User: An aspartate sits midway along a helix of the molybdenum metabolism regulator from Campylobacterales, with hydrophobic residues toward one end and charged ones toward the other. A nanobody is designed against that surface.

Target, possibly a single domain: MKLKSYLSCKTTLYREVRGKVRYYSLALYPTLFNEFLLVREFGGIKNKKPTRIIKEYFSHMEDAVFLFDRISSDKKRKGYSLLH

Starting nanobody, numbered sequentially: QVQLVESGGALVQPGGSLRLSCAASGFSVSTNSMRWYRQAPGKEREWVAGMYEAMNLISYEDSVKGRFTISRDDARNTVYLQMNSLKPEDTAVYYCNVYLGRDYWGQGTQVTVSS

In silico complex, binder last:
């Protein structure tokens, strides 16, 4: 059995367009109520506040993992990467 | 050209084992998330197992945990599903899947578990 306290997962991806760097963060957390929280945060790295923060709760881990993975894949295809 | 080709499906007795293969071309299995699904007659396709690259995570549907193992061989660009302790309810067509802006599927391979 793997103890899943590490179910928390966070990645931040970056893209430069015309000299401006944008970030997109994905974080997945278990909650106290056997739910899973996906937090998406994005914006420009020079801005004081993110453009948007989106929080979404899931009853099943596989649904949250699926969305996390799909968004990450889509962002990488659009030129986002781990390199800043 | 993205292509997925499943193989290894067979008729086996309950308690038996099978290893399914998914040979991939047009992308690398080592840098993309790979998933197995199955579809039994008259039922919707359901997720079975996933290997999620961005999360360094392997996950299984509850009914197959401890019996099925997903793995990959990067040199052969192939993903596997080792299925042990097979039950009649595992009878289905098994599909390999990758998402590269859209979902790609193989043709499927039939697994039949019967006495």
């Amino acid at each position: 059995m793997k103890l899943k306290s590490y179910l928390s997962c966070k990645t931040t991806l970056y893209r430069e367009v015309r000299g401006k760097v944008r970030y997109y963060s994905l974080a997945l957390y278990p909650t106290l109520f056997n739910e899973f929280l996906l937090v998406r945060e994005f914006g420009g790295i020079k801005n004081k506040k993110p453009t948007r923060i989106i929080k979404e709760y899931f009853s099943h881990m596989e649904d949250a993992v699926f969305l996390f993975d799909r968004i990450s894949s889509d962002k990488k295809r659009k030129g986002y990467s781990l390199l800043h | 050209q993205v292509q997925l080709v499943e193989s290894g499906g067979a008729l086996v007795q309950p308690g038996g084992s099978l290893r399914l293969s998914c040979a991939a071309s047009g992308f690398s299995v080592s840098t993309n998330s790979m998933r197995w699904y199955r579809q039994a007659p008259g039922k919707e396709r359901e997720w079975v197992a996933g290997m999620y690259e961005a999360m360094n995570l392997i996950s299984y549907e509850d009914s197959v945990k401890g019996r099925f193992t997903i793995s990959r061989d990067d040199a052969r660009n192939t993903v596997y599903l080792q299925m042990n302790s097979l039950k009649p309810e595992d009878t289905a067509v098994y599909y390999c899947n990758v998402y590269l802006g859209r979902d790609y599927w193989g043709q499927g391979t039939q697994v039949t578990v019967s006495s």

How do they meet?

Reply: Nothing here is measured: every structure and effect on binding is computed. The aspartate is the target's Asp69, which hydrogen-bonds to the binder's Ser33 and forms a salt bridge with its Arg35, both in CDR1. CDR2 covers the target's Cys9, Val65 and Phe68, while CDR3 meets Arg70, Ser73 and Asp74. Each trial alters the baseline, the best binder so far.

User: Is Tyr52→Phe in CDR2 with Tyr99→Gln in CDR3 favourable?

Reply: No, it is predicted to be unfavourable. Tyr99 packs against the target's Arg70, Ser73 and Asp74 and hydrogen-bonds to Asp74. Gln keeps only a backbone bond to Ser73, and the binder's Asp103 loses its salt bridge to Arg70. Phe52 adds contact with the target's Phe66, so losing the ring at 99 is the likelier cause.

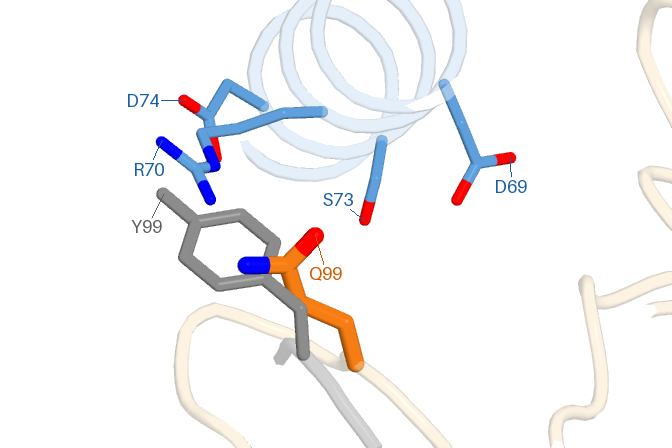
Tyr99→Gln beside the target's Arg70, Ser73 and Asp74, with the old side chain gray, the new one orange and target residues blue. The close-ups each come from a single predicted structure, whose polar contacts are dashed; only those that persist from model to model count as bonds in the text.

User: Does Met55→Leu in CDR2 hurt binding?

Reply: No, predicted binding is essentially unchanged. Leu still rests on the target's Cys9 and Phe68, though it leaves Val65. Either hydrophobic side chain seems to suit this patch.

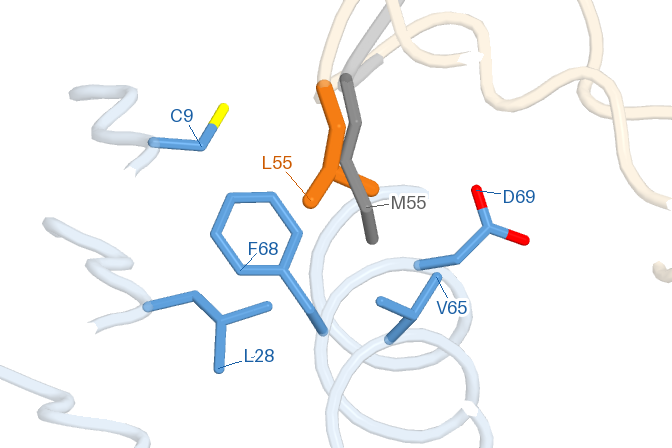
Met55→Leu near the target's Cys9, Val65 and Phe68.

User: Should Leu100→Met with Gly101→Ser in CDR3 bind worse than the baseline?

Reply: No, the prediction is about the same. Leu and Met both just graze the target's Arg77. Ser101 gains a hydrogen bond to it, but bonds at an interface's edge compete with water and may add little.

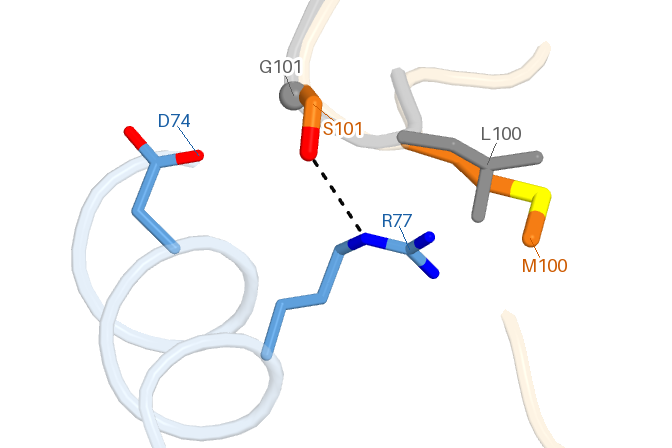
Gly101→Ser and Leu100→Met near the target's Asp74 and Arg77.

User: Would Tyr52→Phe alone be a gain or a loss?

Reply: Neither, as modelled. The ring stays on the target's Val65 and Asp69 and now meets Phe66, as does the binder's framework Trp47. The hydroxyl looks dispensable, which points to Gln99 as the trouble in the first trial.

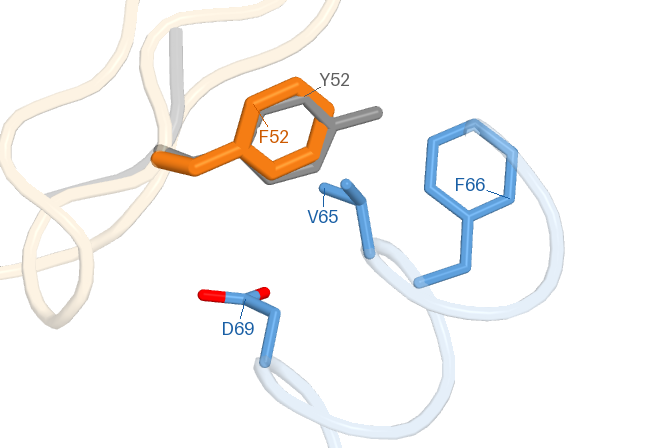
Tyr52→Phe beside the target's Val65, Phe66 and Asp69.

User: Is Glu53→Val with Ala54→Ser in CDR2 favourable?

Reply: Yes, the prediction is favourable, and this becomes the baseline. Ala54 only brushes the target, whereas Ser hydrogen-bonds to its Asp69. Position 53 has no lasting contact either way. The new bond is a plausible reason, but removing a negative charge could also matter.

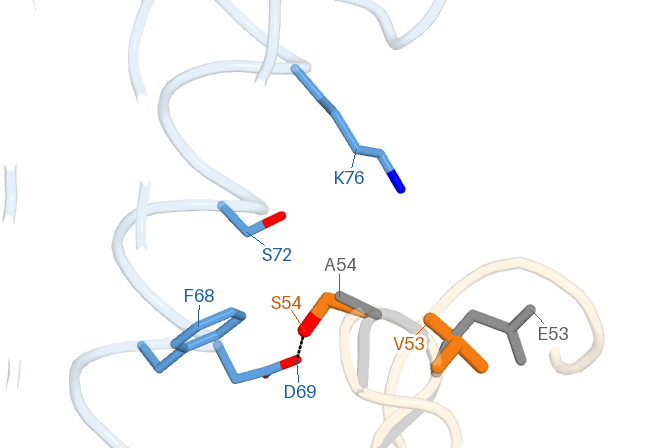
Ala54→Ser and Glu53→Val with the target's Phe68, Asp69, Ser72 and Lys76.

User: Does Arg35→Ile with Tyr52→His hurt?

Reply: Yes, it is predicted to hurt. Arg35 packs on the target's Phe66 and pairs with Asp69; the shorter, uncharged Ile hardly reaches Phe66. His52 gains Phe66 contact and a hydrogen bond to Asp69, but drops the bond Tyr52 makes to the target's Glu62 in this baseline. Either substitution could be responsible.

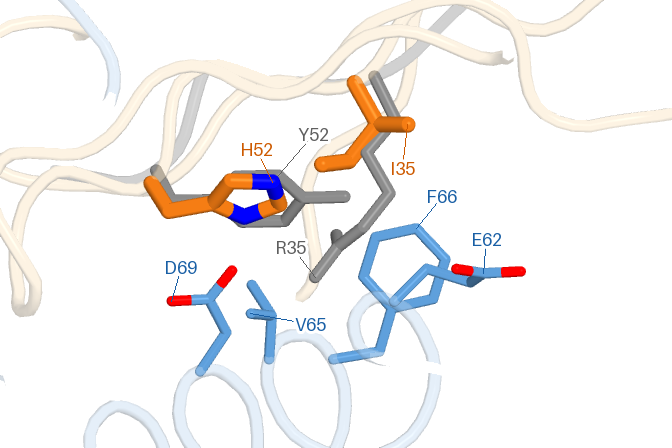
Tyr52→His and Arg35→Ile near the target's Glu62, Val65, Phe66 and Asp69.

User: Should Tyr52→Phe, Ser54→Asn and Leu100→Val together bind worse than the baseline?

Reply: No, they are expected to match it. The Asn amide can both donate and accept hydrogen bonds, and reaches the target's Asp69, Ser73 and Lys76. However, Phe52 trades the Glu62 bond for Phe66 contact, and the binder's Tyr99 stops packing on Ser73. Val100 remains peripheral. Gains and losses may cancel.

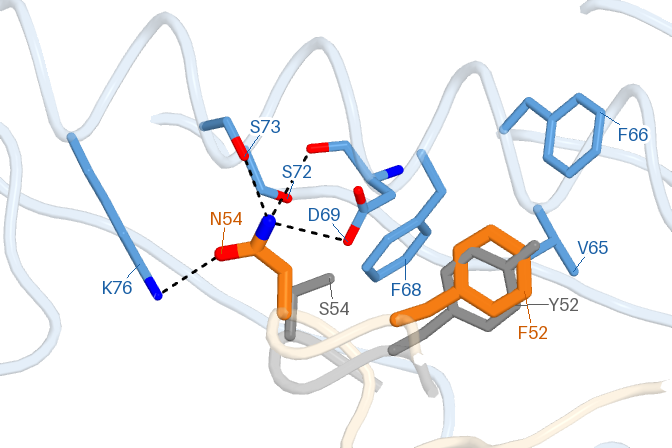
Ser54→Asn and Tyr52→Phe along the target's Val65, Phe66, Asp69, Ser73 and Lys76.

User: Would Leu100→Val alone be a gain or a loss?

Reply: Neither, by prediction. Both side chains only skim the target's Arg77. The salt bridge from the binder's Arg35 to Asp69 also disappears, hinting that it contributes little.

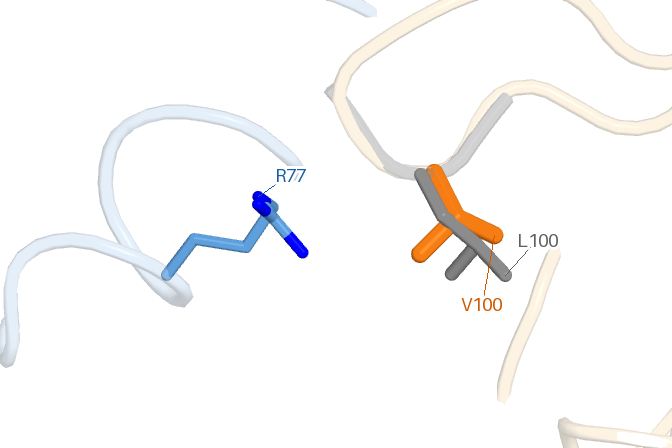
Leu100→Val near the target's Arg77.

User: Is Gly101→Arg favourable?

Reply: No, it is modelled as unfavourable. Gly scarcely meets the target's Asp74 and Arg77, while Arg lies against Arg77. Since small, neutral Ser was tolerated here, repulsion between positive charges is a likely cause, perhaps with crowding.

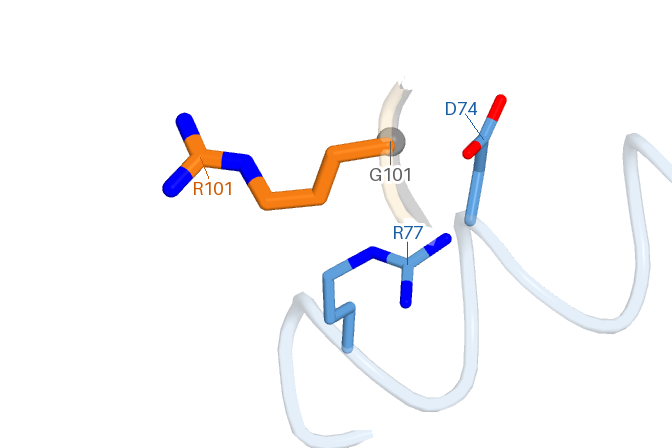
Gly101→Arg beside the target's Asp74 and Arg77.

User: Does Tyr99→Asp with Asp103→Glu in CDR3 hurt?

Reply: Yes, predicted binding weakens, and the binder shifts position. Asp99 forms a salt bridge with the target's Arg70 but gives up the ring's packing and the bond to Asp74. Glu103 loses Asp103's bridge to Arg70, and the binder's Arg35 parts from Asp69. One new charge pair apparently cannot replace all that.

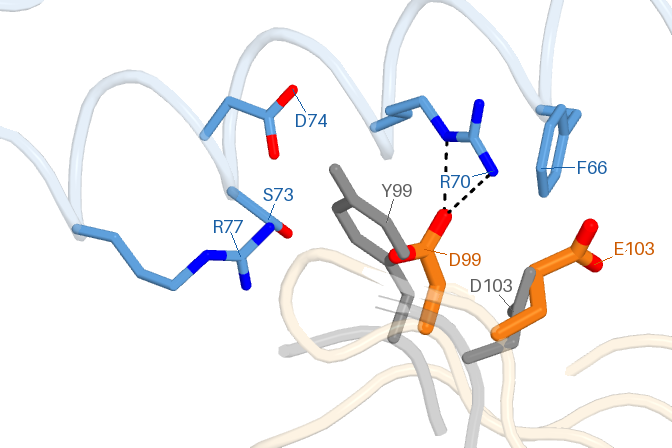
Tyr99→Asp and Asp103→Glu around the target's Arg70, Ser73 and Asp74.

User: Should Tyr52→Phe, Ser54→Asn and Met55→Leu together bind worse than the baseline?

Reply: No, they are predicted to bind better, and all carry forward. Phe52 again trades the target's Glu62 for Phe66. Where Ser54 bonded only to Asp69, Asn engages its side chain and backbone, bonds to Ser73 and Lys76, and packs on Ser72. Leu55 keeps Met's contacts and adds Asp69. Each substitution appeared earlier in a neutral trial, so the benefit may depend on their combination.

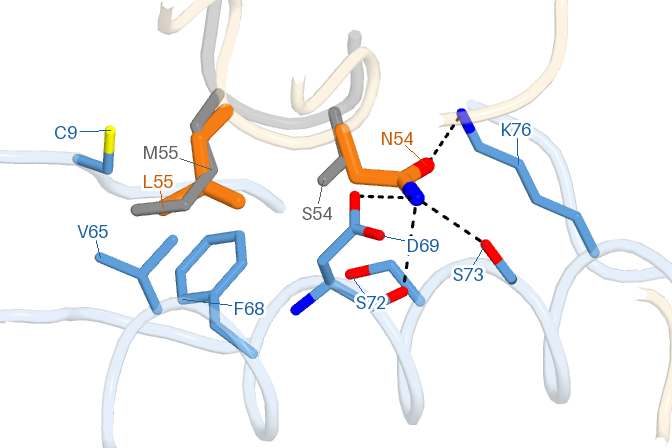
Met55→Leu and Ser54→Asn with the target's Cys9, Phe68, Asp69, Ser73 and Lys76.

User: Would Phe52→Val, Tyr99→Arg and, in CDR2, Ser59→Gly be a gain or a loss?

Reply: A large predicted loss, with no reliable placement of the binder and thus no new contacts to read. The rings covering the target's Val65 and Phe66 on one side, and Arg70 and Asp74 on the other, are both gone. Ser59 has no steady contact, though Gly might loosen the chain. The blame cannot be divided.

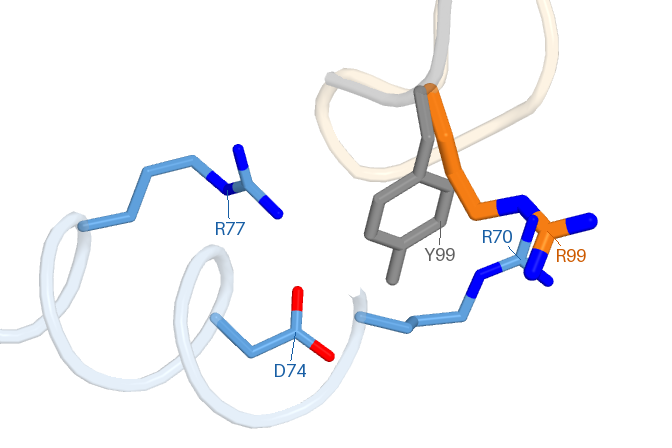
Tyr99→Arg, laid onto the earlier design's pose, near the target's Arg70, Asp74 and Arg77.

User: Is Asp103→Leu favourable?

Reply: No, the prediction is unfavourable. Asp103 forms a salt bridge with the target's Arg70, while Leu finds no stable contact. As the sole substitution, it suggests that this charge pair matters.

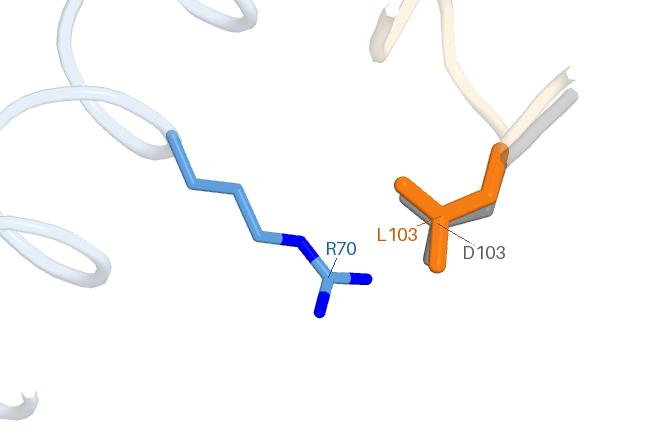
Asp103→Leu near the target's Arg70.

User: Does Asn54→Ala hurt?

Reply: Yes, it weakens modelled binding. Ala packs on the target's Phe68 but loses the hydrogen bonds to Asp69, Ser73 and Lys76. The binder's Tyr99 regains contact with Ser73, evidently too little to make up for that polar network.

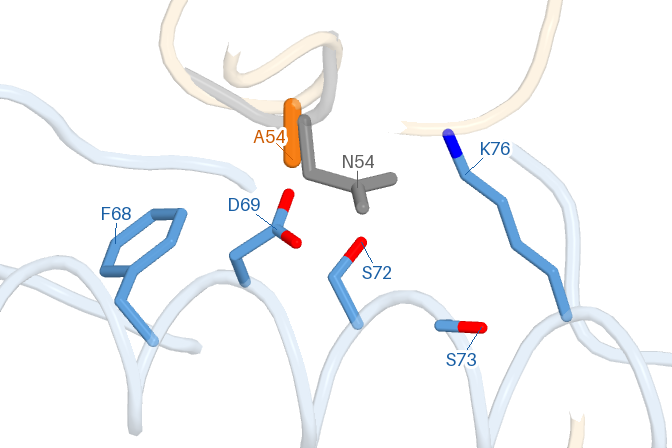
Asn54→Ala beside the target's Phe68, Asp69, Ser73 and Lys76.

User: Should Phe52→Tyr with Leu100→Ile bind worse than the baseline?

Reply: No, about the same is expected. Tyr keeps the target's Val65 and Asp69 while leaving Phe66, and Ile, like Leu, just brushes Arg77. The two rings again look interchangeable.

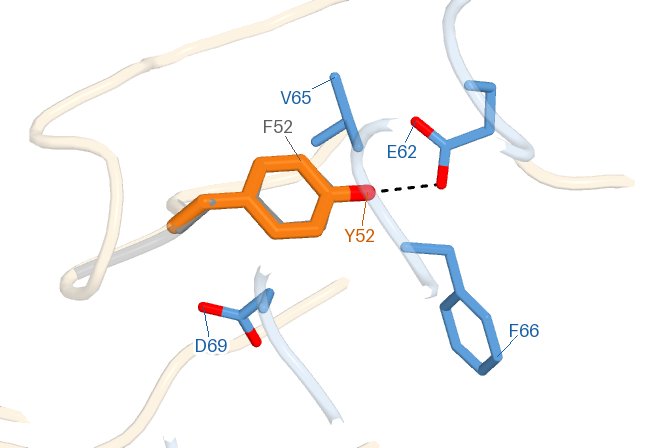
Phe52→Tyr near the target's Glu62, Val65, Phe66 and Asp69.

User: Would Arg35→Met be a gain or a loss?

Reply: A predicted gain, and the new baseline. By now Arg35 has no salt bridge to the target's Asp69 and merely sits near the like-charged Arg70. Met removes that charge and packs on Phe66, and both probably help. The earlier Ile barely reached Phe66, but it came with His52, on a baseline where Arg35 still had its bridge.

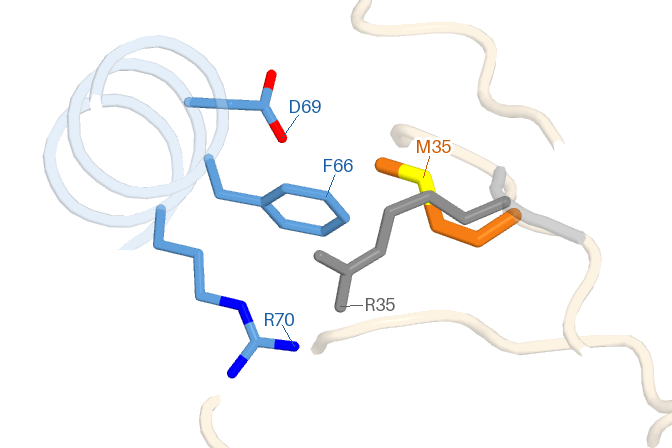
Arg35→Met among the target's Phe66, Asp69 and Arg70.

User: Is Ser33→Phe in CDR1 favourable?

Reply: No, it is predicted to be strongly unfavourable, and no trustworthy complex emerges. Ser33 hydrogen-bonds to the target's Asp69. Phe cannot make that side-chain bond and is probably too bulky for the spot.

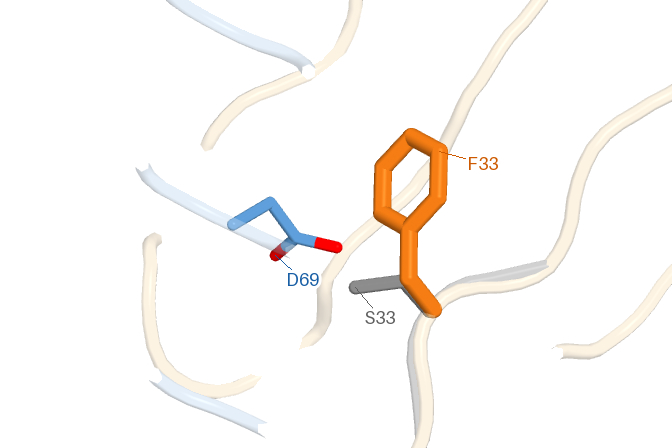
Ser33→Phe, laid onto the earlier design's pose, beside the target's Asp69.

User: Which design comes out best?

Reply: The one carrying Arg35→Met, Tyr52→Phe, Glu53→Val, Ala54→Asn and Met55→Leu. It is predicted to bind far better than the start, with a confidently modelled interface.

Its sequence: QVQLVESGGALVQPGGSLRLSCAASGFSVSTNSMMWYRQAPGKEREWVAGMFVNLNLISYEDSVKGRFTISRDDARNTVYLQMNSLKPEDTAVYYCNVYLGRDYWGQGTQVTVSS

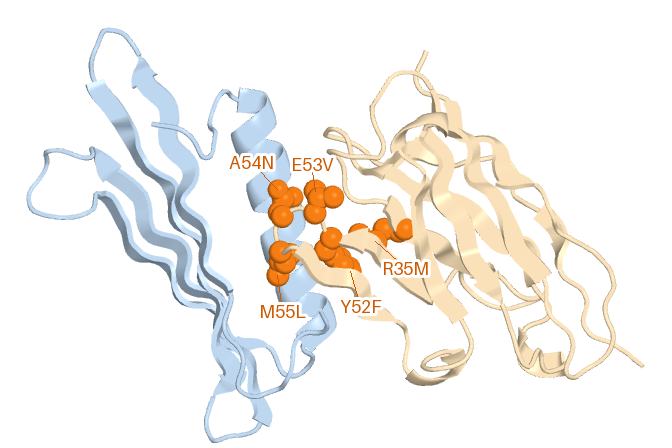
The whole final complex, with the target pale blue, the binder pale orange and side chains that differ from the start as orange spheres.

User: What does this target want from a binder?

Reply: The predictions favour compact hydrogen-bonding partners around the target's Asp69: Ser at binder position 33, and Asn at 54, which also reaches Ser73 and Lys76.

For the hydrophobic patch of Cys9, Val65, Phe66 and Phe68, they favour Met at binder position 35, Phe or Tyr at 52, and Leu or Met at 55. The binder's Trp47 and Leu57 also pack there, though neither is varied. At the charged end, they favour keeping the binder's Tyr99 across Arg70 and Asp74, with Asp103 paired to Arg70. Position 100 accepts several hydrophobic side chains.

They argue against bulk at 33, losing the polar side chain at 54 or the charge at 103, and unpaired positive charges near the target's Arg70 or Arg77. Replacing Tyr99 also looks risky, although it is only tested alongside other substitutions.